Q: The starting design is an 84-residue minibinder against an extracellular membrane CFEM domain-containing protein.

Target sequence: MKYSFIVAATGFALSLAAELQPWKSGPGGTEEECKKLSLQKARECFDSHEARPATEPKLPWQDGEWKANPRQFKLCNDTHSNPNFKFRPILEQFCGTEIYCNLFDQDKTRVDGLFKSTKHCLDSHEAAP

Starting binder: MKKKKITFEDGLDLLEEFLKTMDPDSFFKKVEGYDFPKTGKIKDEIIEKAKNLNNEEKKEAVFDILDLMFSELFEEKRRERRRQ

Backbone model:
Amino acid sequence: MKYSFIVAATGFALSLAAELQPWKSGPGGTEEECKKLSLQKARECFDSHEARPATEPKLPWQDGEWKANPRQFKLCNDTHSNPNFKFRPILEQFCGTEIYCNLFDQDKTRVDGLFKSTKHCLDSHEAAP
Amino acid sequence: MKKKKITFEDGLDLLEEFLKTMDPDSFFKKVEGYDFPKTGKIKDEIIEKAKNLNNEEKKEAVFDILDLMFSELFEEKRRERRRQ
Repeated sequence: MKYSFIVAATGFALSLAAELQPWKSGPGGTEEECKKLSLQKARECFDSHEARPATEPKLPWQDGEWKANPRQFKLCNDTHSNPNFKFRPILEQFCGTEIYCNLFDQDKTRVDGLFKSTKHCLDSHEAAP
Repeated sequence: MKKKKITFEDGLDLLEEFLKTMDPDSFFKKVEGYDFPKTGKIKDEIIEKAKNLNNEEKKEAVFDILDLMFSELFEEKRRERRRQ
């Protein structure tokens, strides 16, 4: 049964192809469902889906009020450099969108996986003011 | 017992101390003394539920409280800026 199915296809591992689940837009969609999970589970959830599409509404850019406050800037750096600290939505508000998005390329273990790369994250936000 | 209204500097102090100690119980004890004007009930519920958690789960509760705290503090800063 399994052997005839595999041999007849255009190849190998068709049934094991890493098919990503389609992204479901809007309320109750993939973003909301994956974000409800713990950070590790959220990343696994997002990783199993196609990338957040460009047709989704752009997220607001959260400018870093921290740039004018040296103490907040230091604590932002200390927070996201700490291997035991989980990155959460409040850290984007605290650190700003730029630092949040840069983590996707710098260290994916520190973010929820909502985006596939720093560029994907930045392109999904409104332009910096 | 009277609670002090949380200020942005208090929030930075609480975050800084937790980053140094990684001690959830010390954080909860300090944060109980603060009033979060809009979300204080939610904060108190998180702390109460956390009493029965293990150390790693307590750290998750600390992060939940930090999210709650800074969300409220940033909202307050936005209101103050608009008034100026």

How does it sit?

A: Two helices form the interface. On binder helix 1, Glu9, Asp13 and Glu16 make salt bridges with target Arg71, while Leu12, Leu15 and Leu19 cover a patch including target Leu75, Phe85 and Phe94. On helix 4, Glu60, Asp64 and Asp67 pair with target Arg88, and Phe63, Phe70 and Phe74 add nonpolar contacts. Every structure and binding outcome here is computed, not measured.

Q: Does E9D hurt binding?

A: Yes, predicted binding suffers. Binder Glu9 pairs with target Arg71, and aspartate keeps the charge on a shorter side chain. Lost reach may be the cause, but the variant has no reliable pose to confirm it.

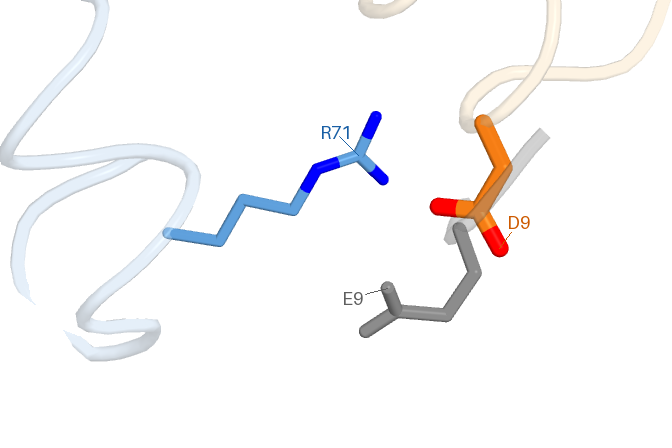
E9D beside target Arg71, with the old side chain gray, the new one orange and target residues blue. Each close-up shows one of several predicted models, with close polar atoms joined by dashes; the text counts only contacts that most of the models share.

Q: How does D67L bind compared with the incumbent, still the starting design?

A: More weakly, by prediction. Binder Asp67 forms a salt bridge with target Arg88 and touches Ile90. Leucine cannot pair with arginine, a plausible cost, though its own placement is uncertain.

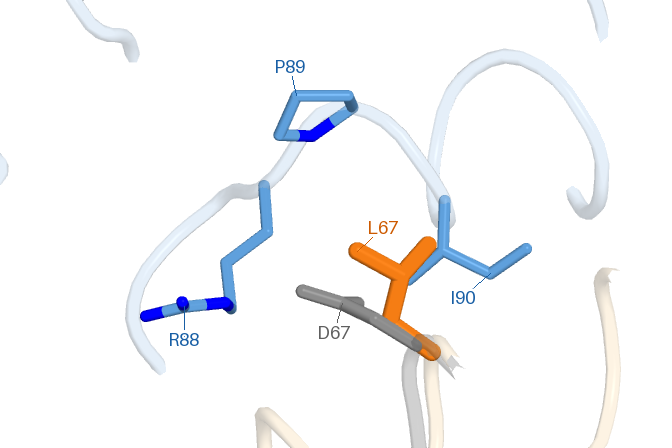
D67L laid onto the earlier design's pose, with target Arg88, Pro89 and Ile90.

Q: How does F63Q/F74L stack up?

A: Ahead in the predictions, so it becomes the incumbent. Binder Gln63 keeps the old ring's contacts with target Phe85 and Arg88, stops packing against Lys86, and adds a hydrogen bond to Arg88. Binder Leu74 meets target Gln93 and Phe94 as phenylalanine did. An amide may suit the partly polar target loop, but neither mutation can be credited alone.

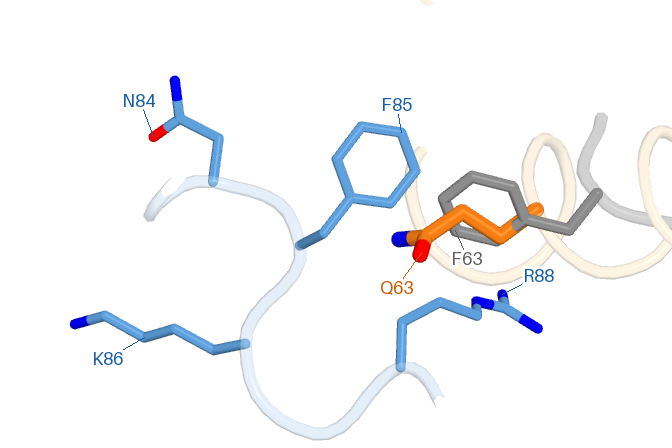
F63Q with target Asn84, Phe85, Lys86 and Arg88.

Q: Would E16R/D64E/L74Q cost any binding?

A: Yes, a great deal is predicted to go, and no dependable pose emerges. E16R puts a positive charge where the binder paired with target Arg71, D64E lengthens a partner of target Arg88, and L74Q makes a contact with target Phe94 polar. Any of these could contribute.

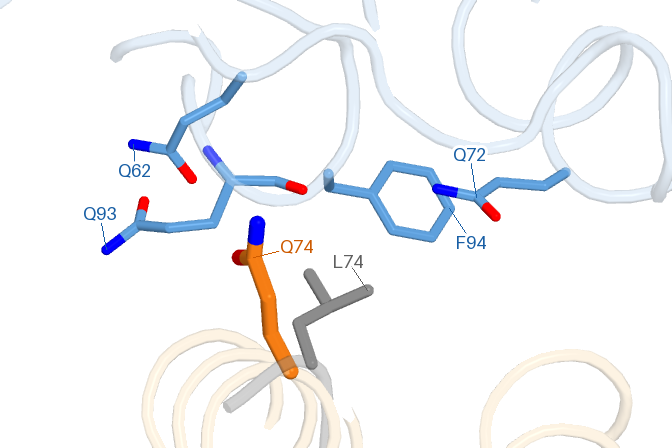
L74Q overlaid on the earlier design's pose, with target Gln62, Gln72, Gln93 and Phe94.

Q: Describe how L15W binds relative to the incumbent.

A: It is predicted to bind more tightly, and it carries forward. Binder Leu15 touches target Leu75 and Phe94. Tryptophan keeps both, extends to Thr79, Phe85 and Leu91, and hydrogen-bonds to Thr79. Its large ring probably fills this nonpolar patch better while offering a polar NH.

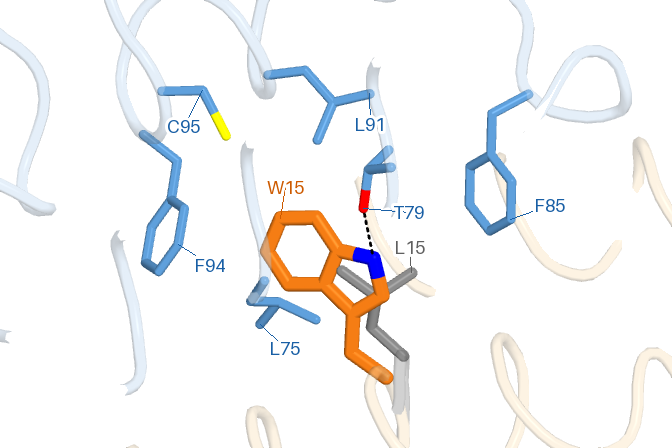
L15W among target Leu75, Thr79, Phe85, Leu91, Phe94 and Cys95.

Q: Where does F70K stand?

A: Far behind in predicted binding. Binder Phe70 rests against target Phe94, and the lysine variant cannot be placed with confidence. Putting a charge against that nonpolar surface is probably costly.

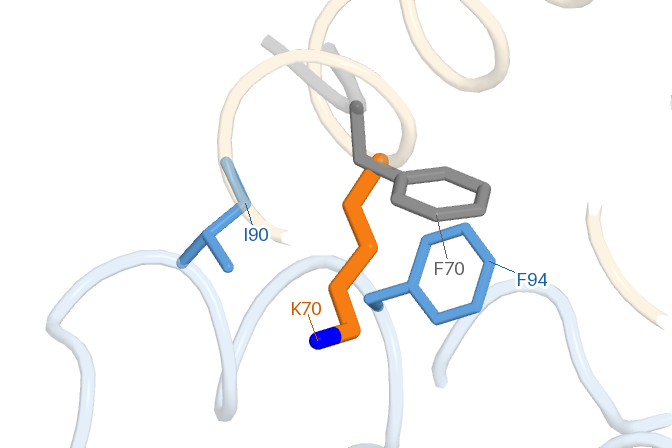
F70K with target Ile90 and Phe94.

Q: Is L19F/R81H bad for binding?

A: Yes, modelled binding drops. Binder Leu19 touches target Asp78, Thr79, Asn82 and Phe85, and phenylalanine loses the Phe85 contact. Binder Arg81 only grazes target Glu65, while histidine finds no lasting partner. The rigid ring at 19 may fit less well, but the two effects cannot be separated.

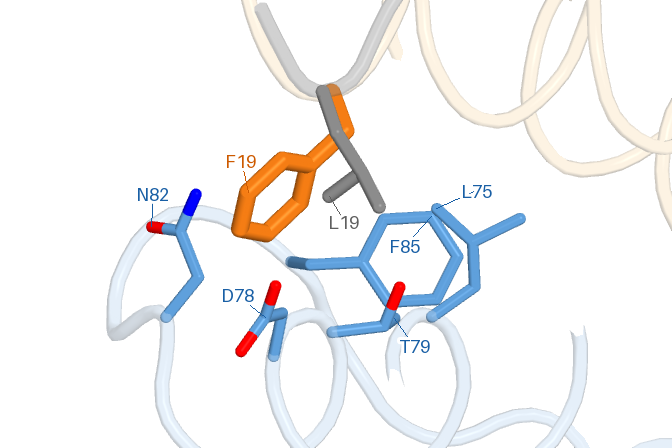
L19F with target Leu75, Asp78, Thr79, Asn82 and Phe85.

Q: How does E16F bind by comparison?

A: About as well as the incumbent, by prediction, so Glu16 stays. The binder loses a salt bridge to target Arg71, but the ring still lies against Arg71 and Leu75 and also reaches Lys74. Extra packing may offset the lost charge pair.

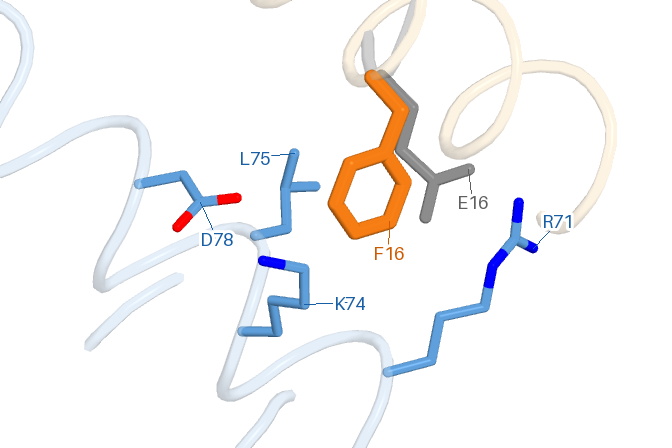
E16F with target Arg71, Lys74, Leu75 and Asp78.

Q: How does Q63R/S71R measure up?

A: It is predicted to fall far behind, with no trustworthy pose. In the incumbent, Gln63 touches target Phe85 and hydrogen-bonds to the Lys86 backbone, while binder Ser71 meets target Ile90. Two bulky positive side chains near target Lys86 and Arg88 could cause crowding or repulsion.

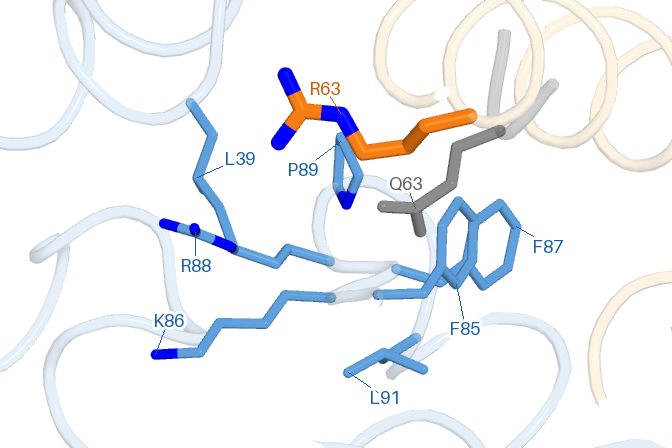
Q63R with nearby target residues, including Phe85, Lys86 and Arg88.

Q: Does L19Y/D64Q weaken binding?

A: Yes, the predicted loss is large. Tyrosine adds bulk where binder Leu19 fits against target Thr79 and Phe85, and glutamine removes the charge that pairs binder Asp64 with target Arg88. Both are plausible causes, but the variant's contacts are too uncertain to judge.

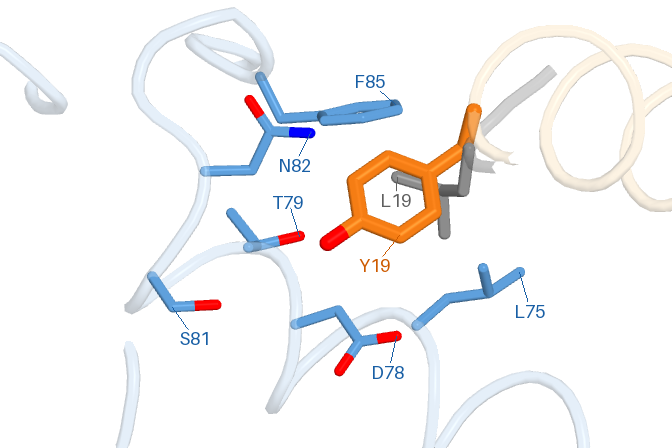
L19Y with target Leu75, Asp78, Thr79, Ser81, Asn82 and Phe85.

Q: What is binding like with D13S?

A: Tighter in the model, making this the incumbent. Binder Asp13's salt bridge with target Arg71 becomes a serine hydrogen bond. With binder Glu9 and Glu16 already pairing there, a third acid may be surplus, though the contacts alone do not explain the gain.

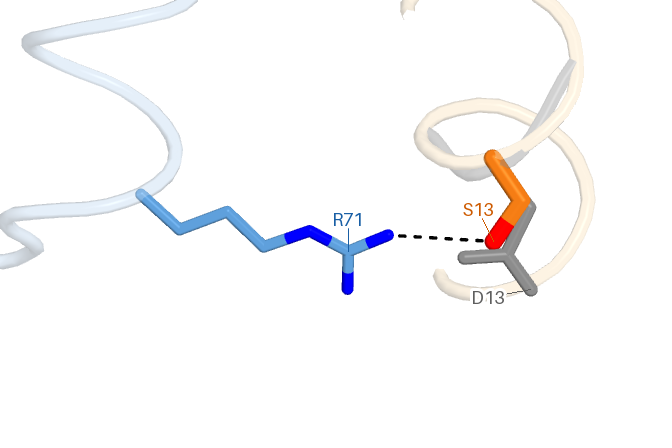
D13S beside target Arg71.

Q: How does W15L fare against that design?

A: Far behind, according to the prediction. Leucine still touches target Leu75, Thr79 and Phe94, but loses Leu91 and the hydrogen bond to Thr79. Other contacts slip too, including binder Phe8 against target Phe94. This agrees with L15W and suggests that tryptophan steadies the wider interface.

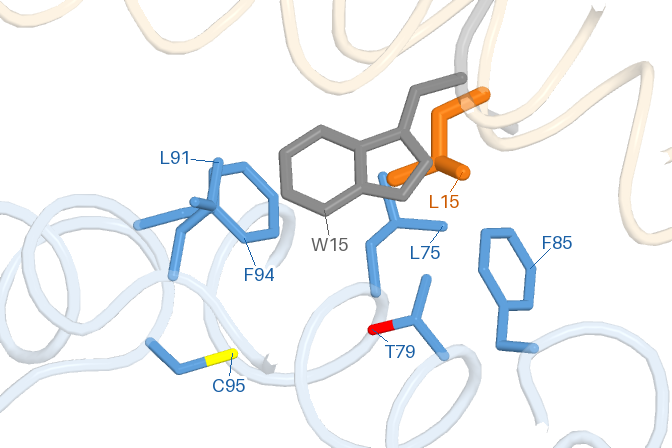
W15L among target Leu75, Thr79, Phe85, Leu91, Phe94 and Cys95.

Q: Is there a binding penalty for F8L/F70W?

A: Yes, binding is expected to suffer. Both binder phenylalanines contact target Phe94. Leu8 gives that up and merely brushes target Trp66 and Gln72, whereas binder Trp70 keeps it and adds target Trp66. Lost packing at 8 or excess bulk at 70 could be responsible.

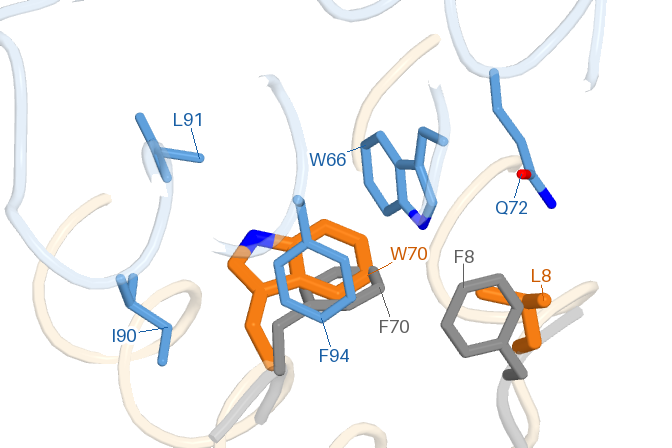
F8L/F70W with target Trp66, Gln72, Ile90, Leu91 and Phe94.

Q: How does N52K/D67N/F70M bind next to the incumbent?

A: More tightly, as computed, and all three carry forward. Binder Asn67 gives up aspartate's salt bridge to target Arg88, still touches Arg88 and Ile90, and gains a hydrogen bond to the Ile90 backbone. Binder Met70 lies against target Ile90 instead of Phe94. Position 52, on binder helix 3, makes no persistent target contact either way. An amide donor and a flexible nonpolar chain may suit this spot, but no mutation is isolated.

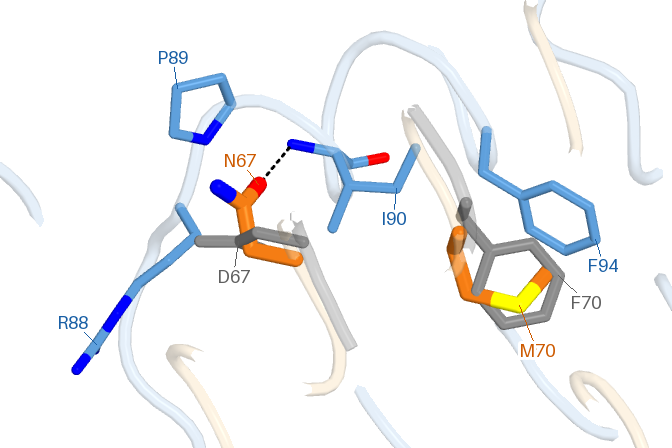
D67N/F70M with target Arg88, Pro89, Ile90 and Phe94.

Q: Where does E16Q land?

A: Far behind on predicted binding. The salt bridge from binder Glu16 to target Arg71 becomes a hydrogen bond, and binder Gln63 loses its bond to the target Asn84 backbone. Since E16F is roughly level, lost charge cannot be the whole explanation. Perhaps glutamine lacks the ring's compensating packing, or the charge matters more once binder Asp13 is gone.

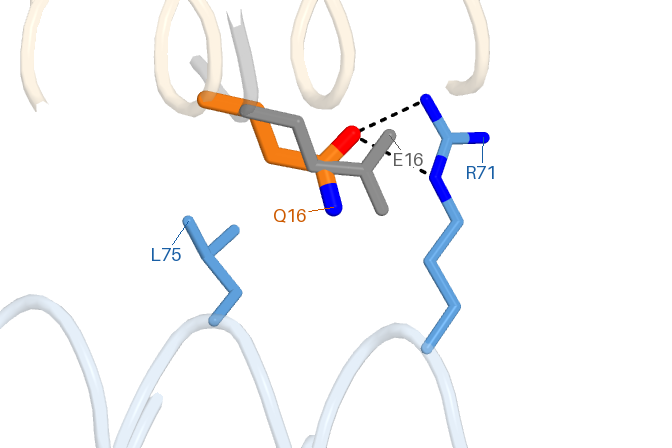
E16Q with target Arg71 and Leu75.

Q: Does L74M hurt binding?

A: Yes, severely in the prediction. Binder Leu74 sits against target Glu65 and Gln93, whereas methionine moves to Phe94. Binder Glu60 and Asn67 lose backbone-mediated hydrogen bonds to target Arg88 and Ile90, and binder Met70 loses its Ile90 contact. The longer chain may unsettle the seating of helix 4.

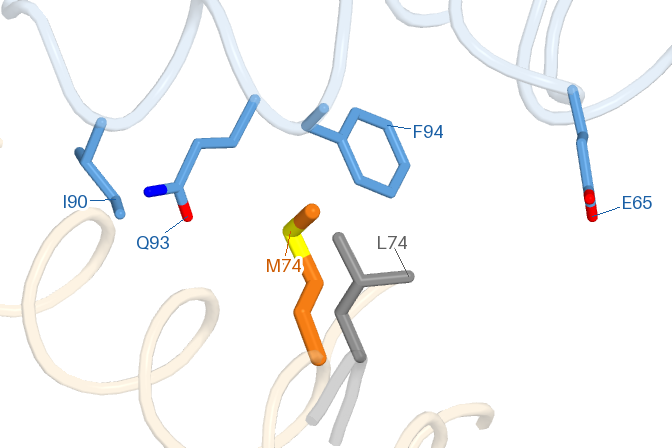
L74M with target Glu65, Ile90, Gln93 and Phe94.

Q: Which design is best overall?

A: The one carrying D13S/L15W/N52K/F63Q/D67N/F70M/F74L, predicted to bind far better than the start, with a confidently modelled interface.

Its sequence: MKKKKITFEDGLSLWEEFLKTMDPDSFFKKVEGYDFPKTGKIKDEIIEKAKKLNNEEKKEAVQDILNLMMSELLEEKRRERRRQ

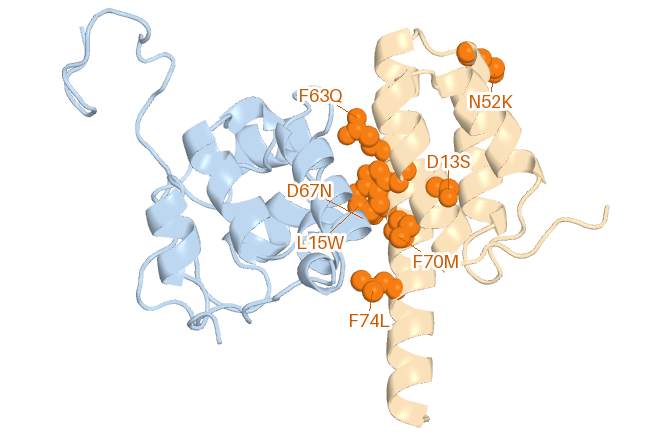
The final complex, with the target pale blue, the binder pale orange and side chains that differ from the start as orange spheres.

Q: What does this target want from a binder?

A: The predictions favor a well-filled nonpolar center flanked by polar partners for two target arginines. On binder helix 1, the clearest preference is Trp15, which covers target Leu75 and Phe94 and hydrogen-bonds to Thr79, with binder Phe8, Leu12 and Leu19 packing alongside. Around target Arg71, the favored binder set is Glu9, Glu16 and a small, neutral Ser13.

On helix 4, the favored design keeps Glu60 and Asp64 for target Arg88, offers the amides Gln63 and Asn67 to the target backbone, and sets Met70 against target Ile90 and Leu74 against target Gln93. The gains on this helix all come from combined mutations, so individual credit is less certain.

The predictions argue against shortening binder Glu9, shrinking Trp15, or placing glutamine at 16, leucine at 67, lysine at 70 or methionine at 74. Aromatic rings at 19 and new arginines facing the target's positive residues also look unfavorable, though only in combinations. Even conservative swaps can carry a large predicted cost, so reach and shape deserve as much attention as chemical class.